# Minibinder variants against Burkholderia mallei RlmH

The starting design was a helical minibinder of 86 residues, modelled with its second and fifth helices against ribosomal RNA large subunit methyltransferase H (RlmH) from Burkholderia mallei. All structures and outcomes here were computed, and none was confirmed by experiment.

Target sequence: MKLHIVAVGHKMPGWIASGFDEYAKRMPPELRIELREVKPELRSGSRTADSVMAAEQQRIEAALPKNARVVALDERGRDWTTMQLAQALPAWQQDGRDVAFVIGGADGLAPALKSRAELLLRVSSLTLPHGMVRVLLAEQLYRAWSITQNHPYHRA

Starting design: SNAAFYVKALMGASEKVVKLVADILALFLDPKDAKEISKLLDKYEKGNKAQRVEVLKEIVAVVENSKSKVAKPPLQSLMEHLAAQQ

Backbone model:
């Protein structure tokens, strides 16, 4: 099973790429994280938040793997603990589909995309700077895996 | 020079937000410094207001003095973001 992260935003600062890679590289081959960056839509003049989100939705949908379980990251999503995520990983592996985590741009995810998701998750109660959400998600996936393996990392 | 600004932003945040911010910063630190952040968070949680100010100064110093070249940009970005929400 691959863990796809489809995230709006490209050409991220080096510290985001380094932070993300530090945790993504630690994942086992059977739970490999793959990042797919989607070009953001610039909000200019006459464009609305809805227009920006709709354009970004089209790009996200084009980047989604076929038949993947879609998990959308949303500020109004469920507050899962790392333990709940750790419990979900084996269940998702048993299901056999890849999992695709979707991270929206500055205006968030379009409602139609959120309604298609099998799960809405909130990664942070704090609104985070651009690109930091993907770093946090990569760490949480590694920590959740470490729990399933009783690896010392999760106790730190 | 920015340390006072960072401590002020953290003092203006809830205990839950302070812990979240510190945990996020630890992601960009080597294991030794990340472990020090965890110890300082325990001290912060048990401290009174004056003790918490001192502990927050220590947390900022751990990040600013880190040998990790990737730790300072997230500190600045996250503190500016936090202050803007207050």
């Amino acid at each position: 099973m691959k863990l796809h992260i489809v995230a709006v935003g490209h050409k991220m600062p080096g510290w985001i790429a380094s932070g993300f890679d530090e945790y993504a590289k630690r994942m086992p081959p059977e739970l490999r994280i793959e990042l797919r960056e989607v070009k953001p839509e610039l909000r200019s003049g006459s464009r609305t938040a809805d227009s920006v989100m709709a354009a970004e939705q089209q790009r996200i949908e084009a980047a989604l793997p076929k038949n993947a379980r879609v998990v959308a990251l949303d500020e109004r999503g469920r507050d899962w603990t790392t333990m709940q995520l750790a419990q979900a990983l084996p269940a998702w592996q048993q299901d056999g589909r890849d999992v695709a985590f979707v991270i929206g741009g500055a205006d968030g995810l379009a409602p139609a995309l959120k309604s298609r998701a099998e799960l809405l998750l909130r990664v942070s109660s704090l609104t985070l700077p651009h690109g930091m959400v993907r770093v946090l998600l990569a760490e949480q996936l590694y920590r959740a895996w470490s729990i399933t393996q009783n690896h010392p990392y999760h106790r730190a | 020079s920015n340390a006072a600004f960072y401590v002020k932003a953290l003092m203006g945040a809830s205990e839950k937000v302070v812990k979240l911010v510190a945990d996020i910063l630890a992601l960009f630190l080597d294991p030794k410094d990340a472990k020090e952040i965890s110890k300082l968070l325990d001290k912060y949680e048990k401290g009174n207001k004056a003790q918490r100010v001192e502990v927050l100064k220590e947390i900022v110093a751990v990040v600013e003095n880190s040998k990790s070249k990737v730790a300072k940009p997230p500190l600045q970005s996250l503190m500016e973001h936090l202050a803007a929400q207050q």

On binder helix 2, Ile24 lay against target Met132, Leu27 against target Tyr23, Leu136 and Glu139, and Phe28 against target Trp15, Gly19 and Val135. Helix 5 gathered Pro73, Pro74 and Ser77 around target Trp15, while its Leu78, His81 and Gln85 met the target loop from Thr127 to Pro129. Every mutation below was in the binder.

1. Ser77→Glu put an acid where serine had rested on target Trp15. Predicted affinity hardly moved, and the start remained the running best. Glutamate still lay against the indole, suggesting room for a flexible polar side chain.

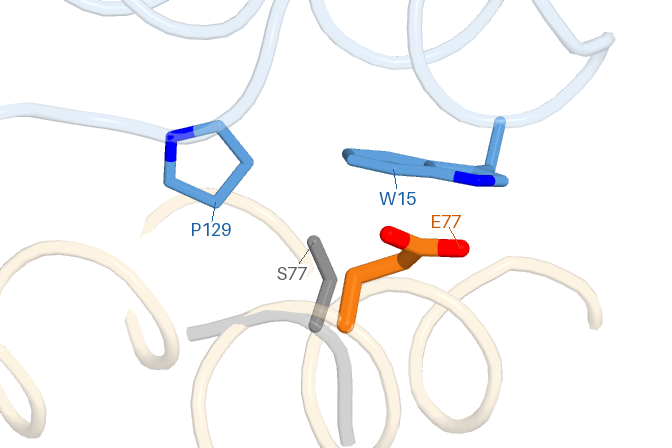
Ser77→Glu beside target Trp15 and Pro129, with the old side chain gray, the new one orange and target residues blue. Only one of the repeated predictions is pictured each time, with dashes for its possible hydrogen bonds; the description keeps to bonds found in a majority of the models.

2. Leu27→Phe and Ser77→Leu enlarged two residues, the first touching target Tyr23, Leu136 and Glu139, the second target Trp15. Computed binding went down sharply. The binder could no longer be placed reliably; crowding was plausible, but either mutation could have been responsible.

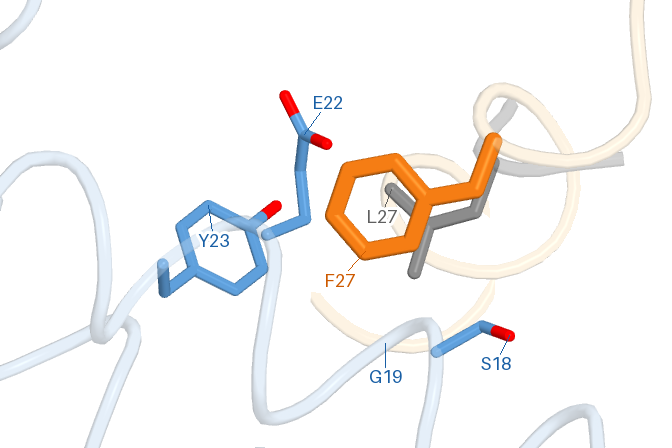
Leu27→Phe near target Ser18, Gly19, Glu22 and Tyr23, with the old binder superposed on the new pose.

3. Leu20→Thr changed a residue grazing target Ser124 to Leu126, and Pro73→Ile one resting on target Trp15. The pair came out behind in the prediction. Its pose was too uncertain for contacts to explain why.

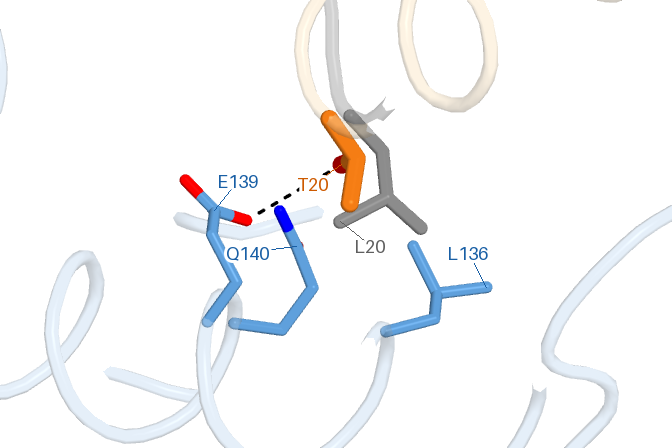
Leu20→Thr near target Leu136, Glu139 and Gln140, with the old binder overlaid on the new pose.

4. Pro74→Ile replaced the other proline against target Trp15. Predicted affinity rose, making this the running best. Isoleucine kept that contact and also reached target Met132, probably filling the hydrophobic space between the two more fully.

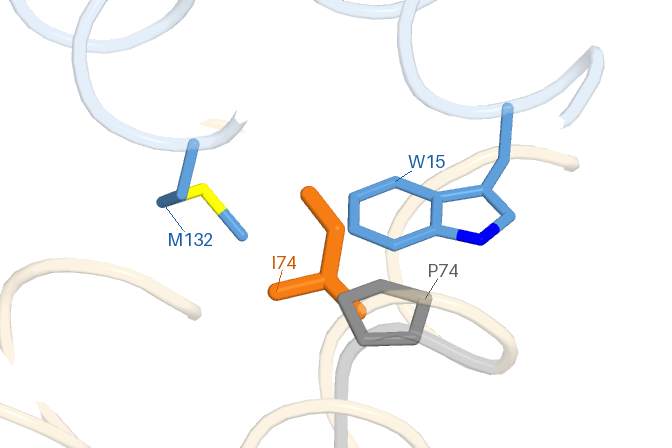
Pro74→Ile with target Trp15 and Met132.

5. Pro73→Lys exchanged the remaining proline on target Trp15 for a long, charged side chain. The mutation was expected to hurt. Lysine still touched the indole, but contacts with target Ser18, Leu126 and Leu128 disappeared elsewhere, perhaps because proline had helped seat this version of the binder.

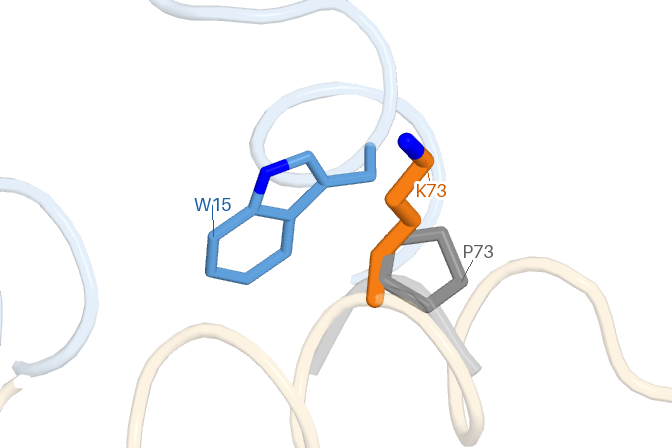
Pro73→Lys beside target Trp15.

6. Val17→Glu, at a contact with target Leu126, was combined with Pro73→Lys over target Trp15. The prediction was level with the running best. Both contacts persisted, and binder Lys16 and His81 gained hydrogen bonds to target Ser125 and Thr127, respectively. Comparison with variant 5 suggested that the glutamate offset the cost of Pro73→Lys.

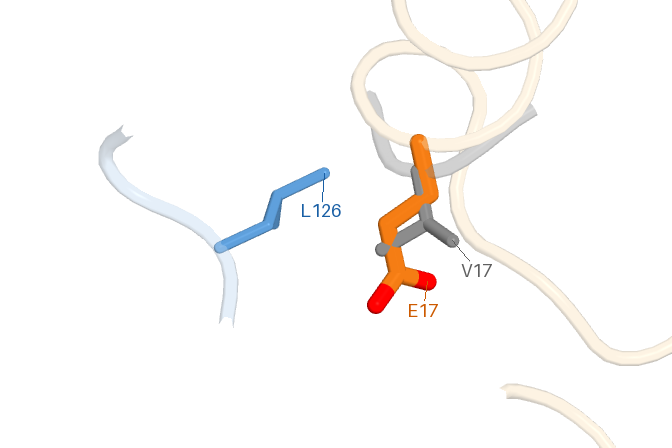
Val17→Glu beside target Leu126.

7. Pro73→Trp set a large aromatic where proline had met target Trp15. By the model, this variant was less likely to bind. The new ring touched target Gly14 as well as Trp15, but binder His81 slipped off target Leu128, so the bulk may have disturbed the helix's seating.

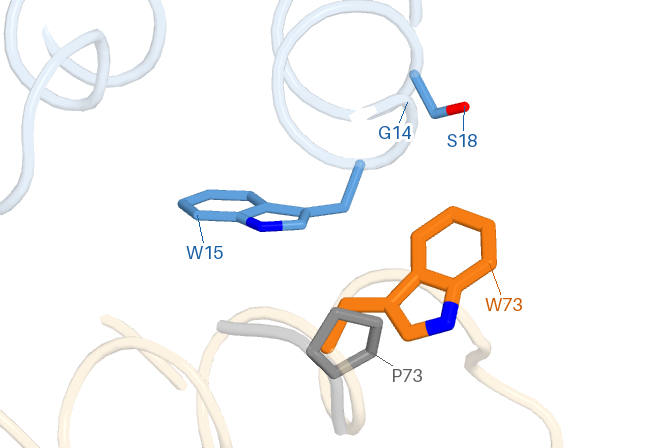
Pro73→Trp with target Gly14, Trp15 and Ser18.

8. Leu27→Val shortened a residue that touched target Glu139 and made a backbone hydrogen bond to target Tyr23; Pro73→Phe accompanied it over target Trp15. Computed binding stayed about the same. Both side chains kept their partners, though the hydrogen bond went. Gains by binder Phe28 and Pro31 possibly balanced losses earlier in helix 2.

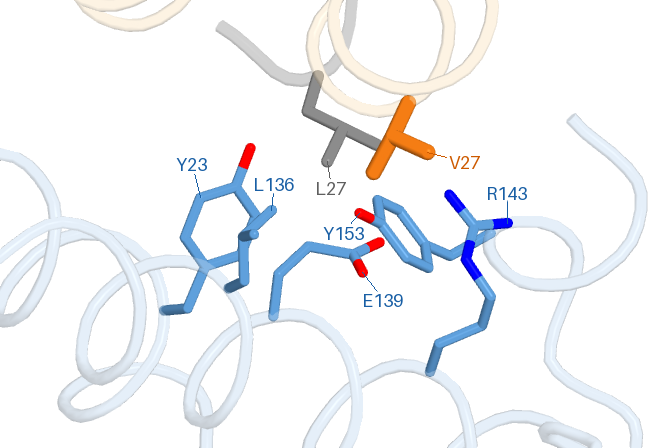
Leu27→Val among target Tyr23, Leu136, Glu139, Arg143 and Tyr153.

9. Val17→Glu, against target Leu126, was paired with Val70→Leu, where valine had touched target Ser18 and Gly19. The variant came out ahead in the prediction, and both mutations were carried forward. Glutamate stayed on target Leu126, while leucine met target Trp15 and Ser18. Extra cover for the indole may have contributed, though the two effects were not separated.

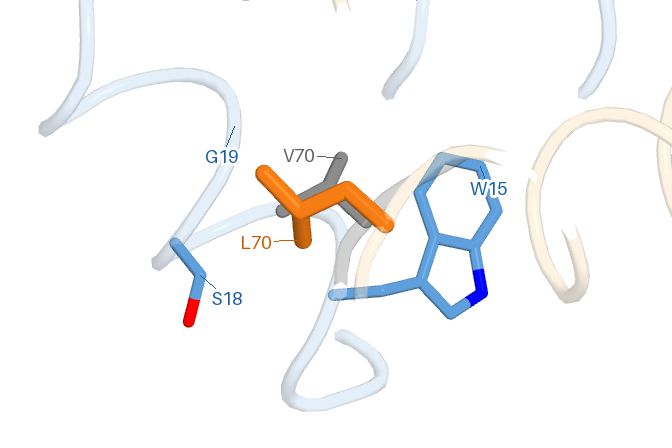
Val70→Leu with target Trp15, Ser18 and Gly19.

10. His81→Leu and Gln85→Ser altered two residues hydrogen-bonded to target Thr127, the histidine also lying along target Leu128 and Pro129. Predicted affinity fell steeply. No dependable pose emerged, and losing polar partners for this loop was one possible cause.

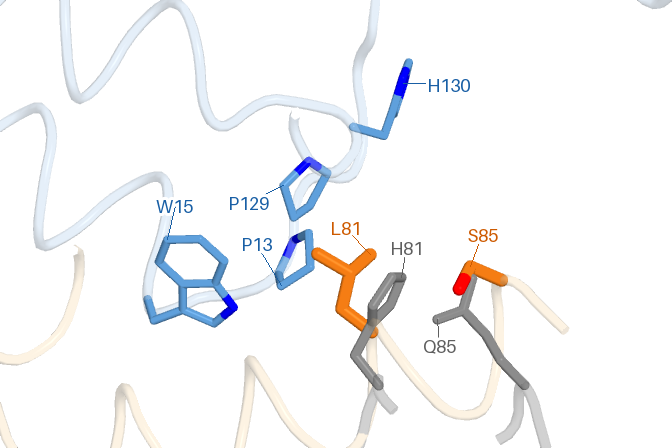
His81→Leu and Gln85→Ser near target Pro13, Trp15, Pro129 and His130, with the old binder superposed on the new pose.

11. Leu27→Lys introduced a positive charge where leucine had touched target Tyr23 and Glu139. Computed binding went up greatly, giving a new running best. Lysine lay along target Glu139, its backbone hydrogen bond now went to target Arg143, and binder Phe28 gained target Leu136 and Glu139. A polar side chain probably suited the neighbouring acid better, although no salt bridge appeared.

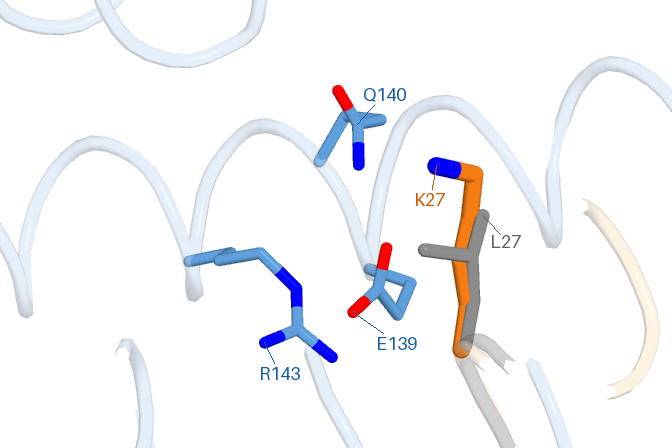
Leu27→Lys near target Glu139, Gln140 and Arg143, with the old binder overlaid on the new pose.

12. Lys27→Arg, at target Glu139 and Arg143, came with Pro73→Lys, at target Trp15. Together they were expected to help, and both were kept. Each retained its contacts, while binder Leu70 gained target Trp15 and Val135. Since Pro73→Lys alone had lowered predicted affinity, either arginine outweighed it or its effect depended on the surrounding sequence.

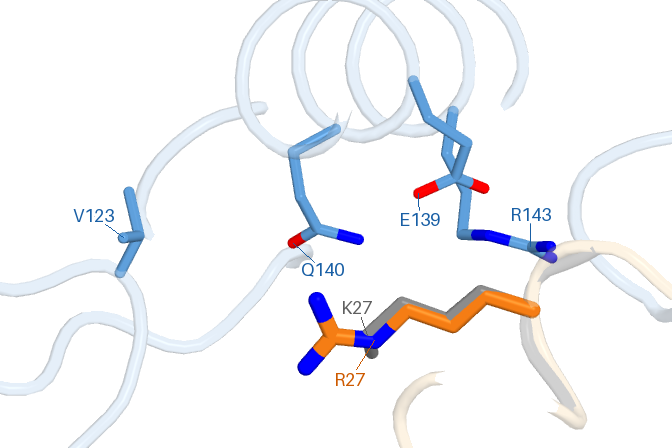
Lys27→Arg with target Val123, Glu139, Gln140 and Arg143.

13. Glu17→Gln removed the charge from the residue lying on target Leu126. Predicted affinity held steady, and glutamate was retained. Glutamine made the same contact, suggesting that the charge mattered little there.

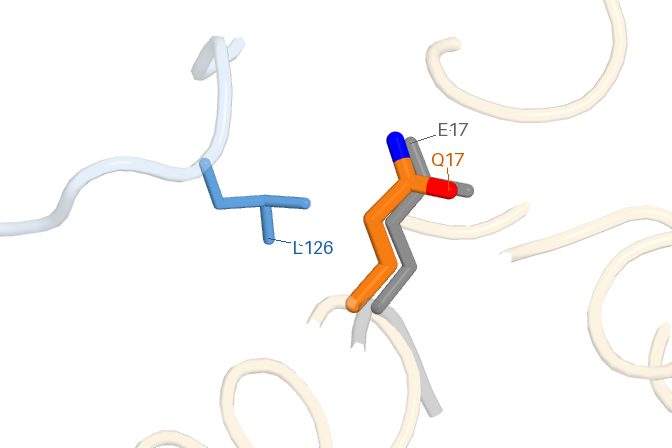
Glu17→Gln beside target Leu126.

14. His81→Thr and Gln85→Asn shortened the histidine along target Thr127 to Pro129 and a glutamine now only brushing target Thr127. The model saw little difference. Threonine still touched target Thr127 and Pro129, and binder Ser77 also reached that proline. A small polar replacement apparently sufficed in this pairing.

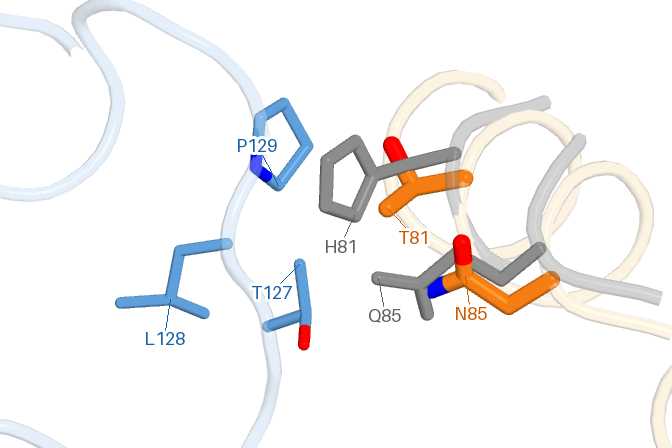
His81→Thr and Gln85→Asn along target Thr127, Leu128 and Pro129.

15. Leu20→Gly removed a side chain resting on target Ser125 and Leu126, while Glu45→Lys reversed a helix 3 charge with no lasting target contact. Computed binding was essentially unchanged. Glycine only grazed the loop, and lysine found no steady partner. Binder Arg27 gained a salt bridge to target Glu139 and hydrogen bonds to target Gln140 and the Leu136 backbone, perhaps compensating.

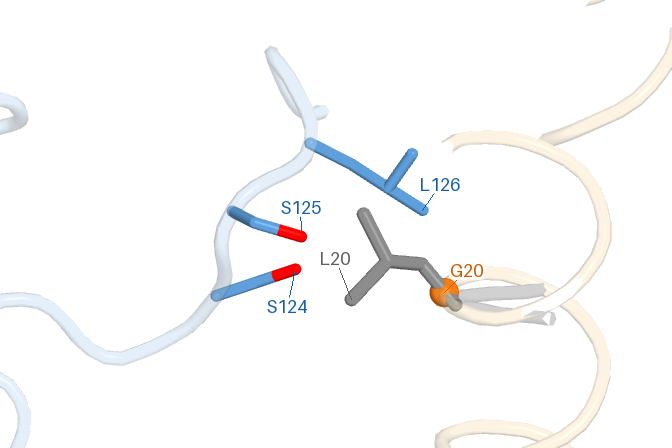
Leu20→Gly beside target Ser124, Ser125 and Leu126.

16. Leu20→Gly, again at target Ser125 and Leu126, was joined by Gln85→Asn at the edge of target Thr127. This variant roughly tied in the prediction. Both positions were left with little or no contact, suggesting they were peripheral. Binder Arg27 formed a salt bridge with target Glu139 but also approached the like charge of target Arg143.

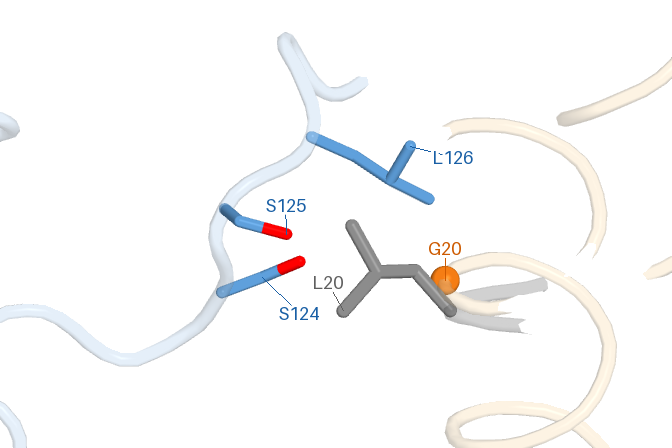
Leu20→Gly with the target loop from Ser124 to Leu126.

17. Leu78→Glu placed an acid where leucine had nestled against target Pro129 and Met132. The model made this variant far less likely to bind. It had no trustworthy pose, probably reflecting the cost of burying a carboxylate against nonpolar side chains.

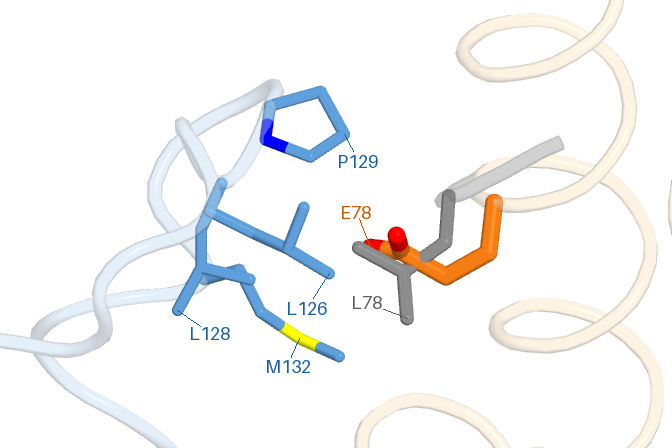
Leu78→Glu with target Leu126, Leu128, Pro129 and Met132.

18. Ser77→Val put a branched hydrocarbon in place of the serine on target Trp15. Predicted affinity probably fell. Valine added target Pro129 and Met132, but binder Ile74 lost target Trp15 and binder Leu70 lost target Val135, as though the branch had displaced its neighbours.

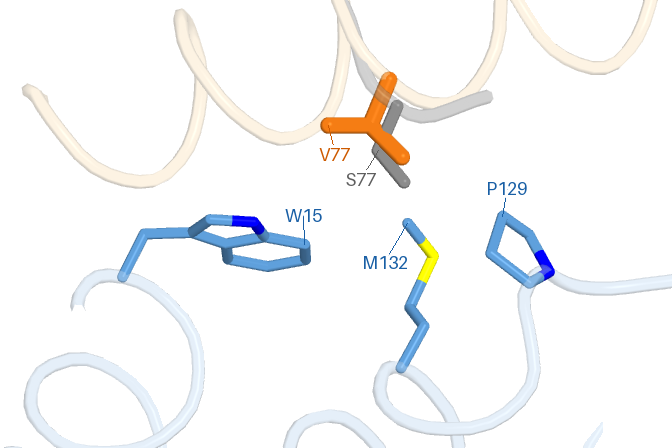
Ser77→Val with target Trp15, Pro129 and Met132.

19. Arg27→His changed the residue lying on target Glu139 with a backbone hydrogen bond to target Arg143. Computed binding scarcely shifted, so arginine stayed. Histidine preserved both interactions and added a backbone hydrogen bond to target Tyr153, suggesting that a full positive charge was unnecessary.

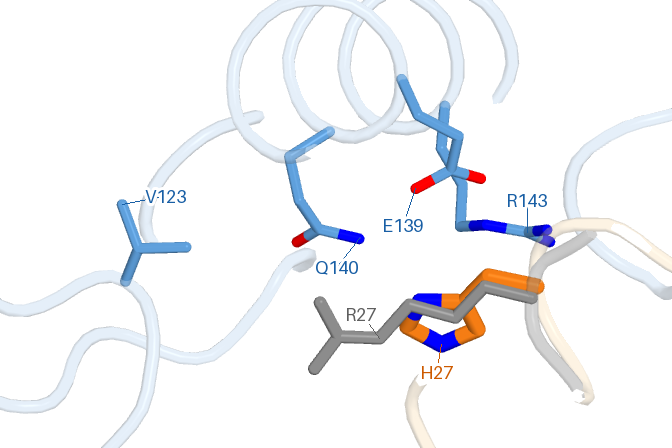
Arg27→His with target Val123, Glu139, Gln140 and Arg143.

The overall best was variant 12, far ahead of the start in the prediction. It carried Val17→Glu, Leu27→Arg, Val70→Leu, Pro73→Lys and Pro74→Ile, and its interface was modelled with confidence.

Final design: SNAAFYVKALMGASEKEVKLVADILARFLDPKDAKEISKLLDKYEKGNKAQRVEVLKEIVAVVENSKSKLAKKILQSLMEHLAAQQ

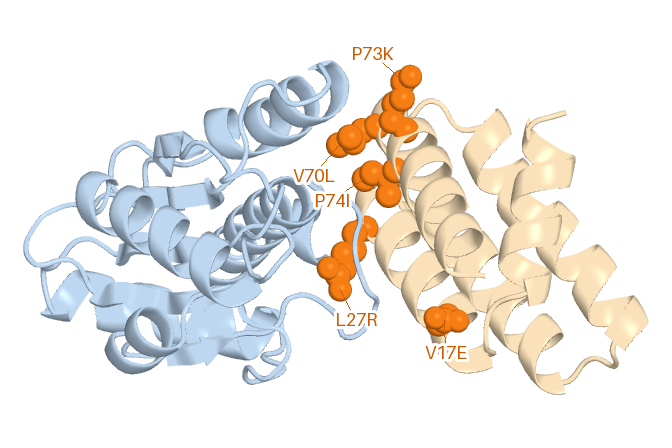
The final complex, with the target pale blue, the binder pale orange and side chains that differ from the start as orange spheres.

The predictions favored aliphatic side chains at binder positions 70, 74 and 78, covering the target's hydrophobic patch of Trp15, Pro129, Met132 and Val135. Binder Ile24 and Phe28, never varied, extended this cover to target Leu136 and Tyr23. Beside target Glu139, the preference at binder position 27 was for a basic or polar residue: lysine, arginine or histidine. Glutamate or glutamine suited binder position 17 against target Leu126, and histidine or threonine served at binder position 81 along the Thr127 loop of the target.

Elsewhere on the binder, positions 20 and 85 appeared tolerant in the final background, while position 73 depended on context, with both lone replacements of its proline predicted to hurt. The predictions argued against an acid at 78, probably against valine at 77, and against the binder pairs Phe27 with Leu77, Thr20 with Ile73, and Leu81 with Ser85.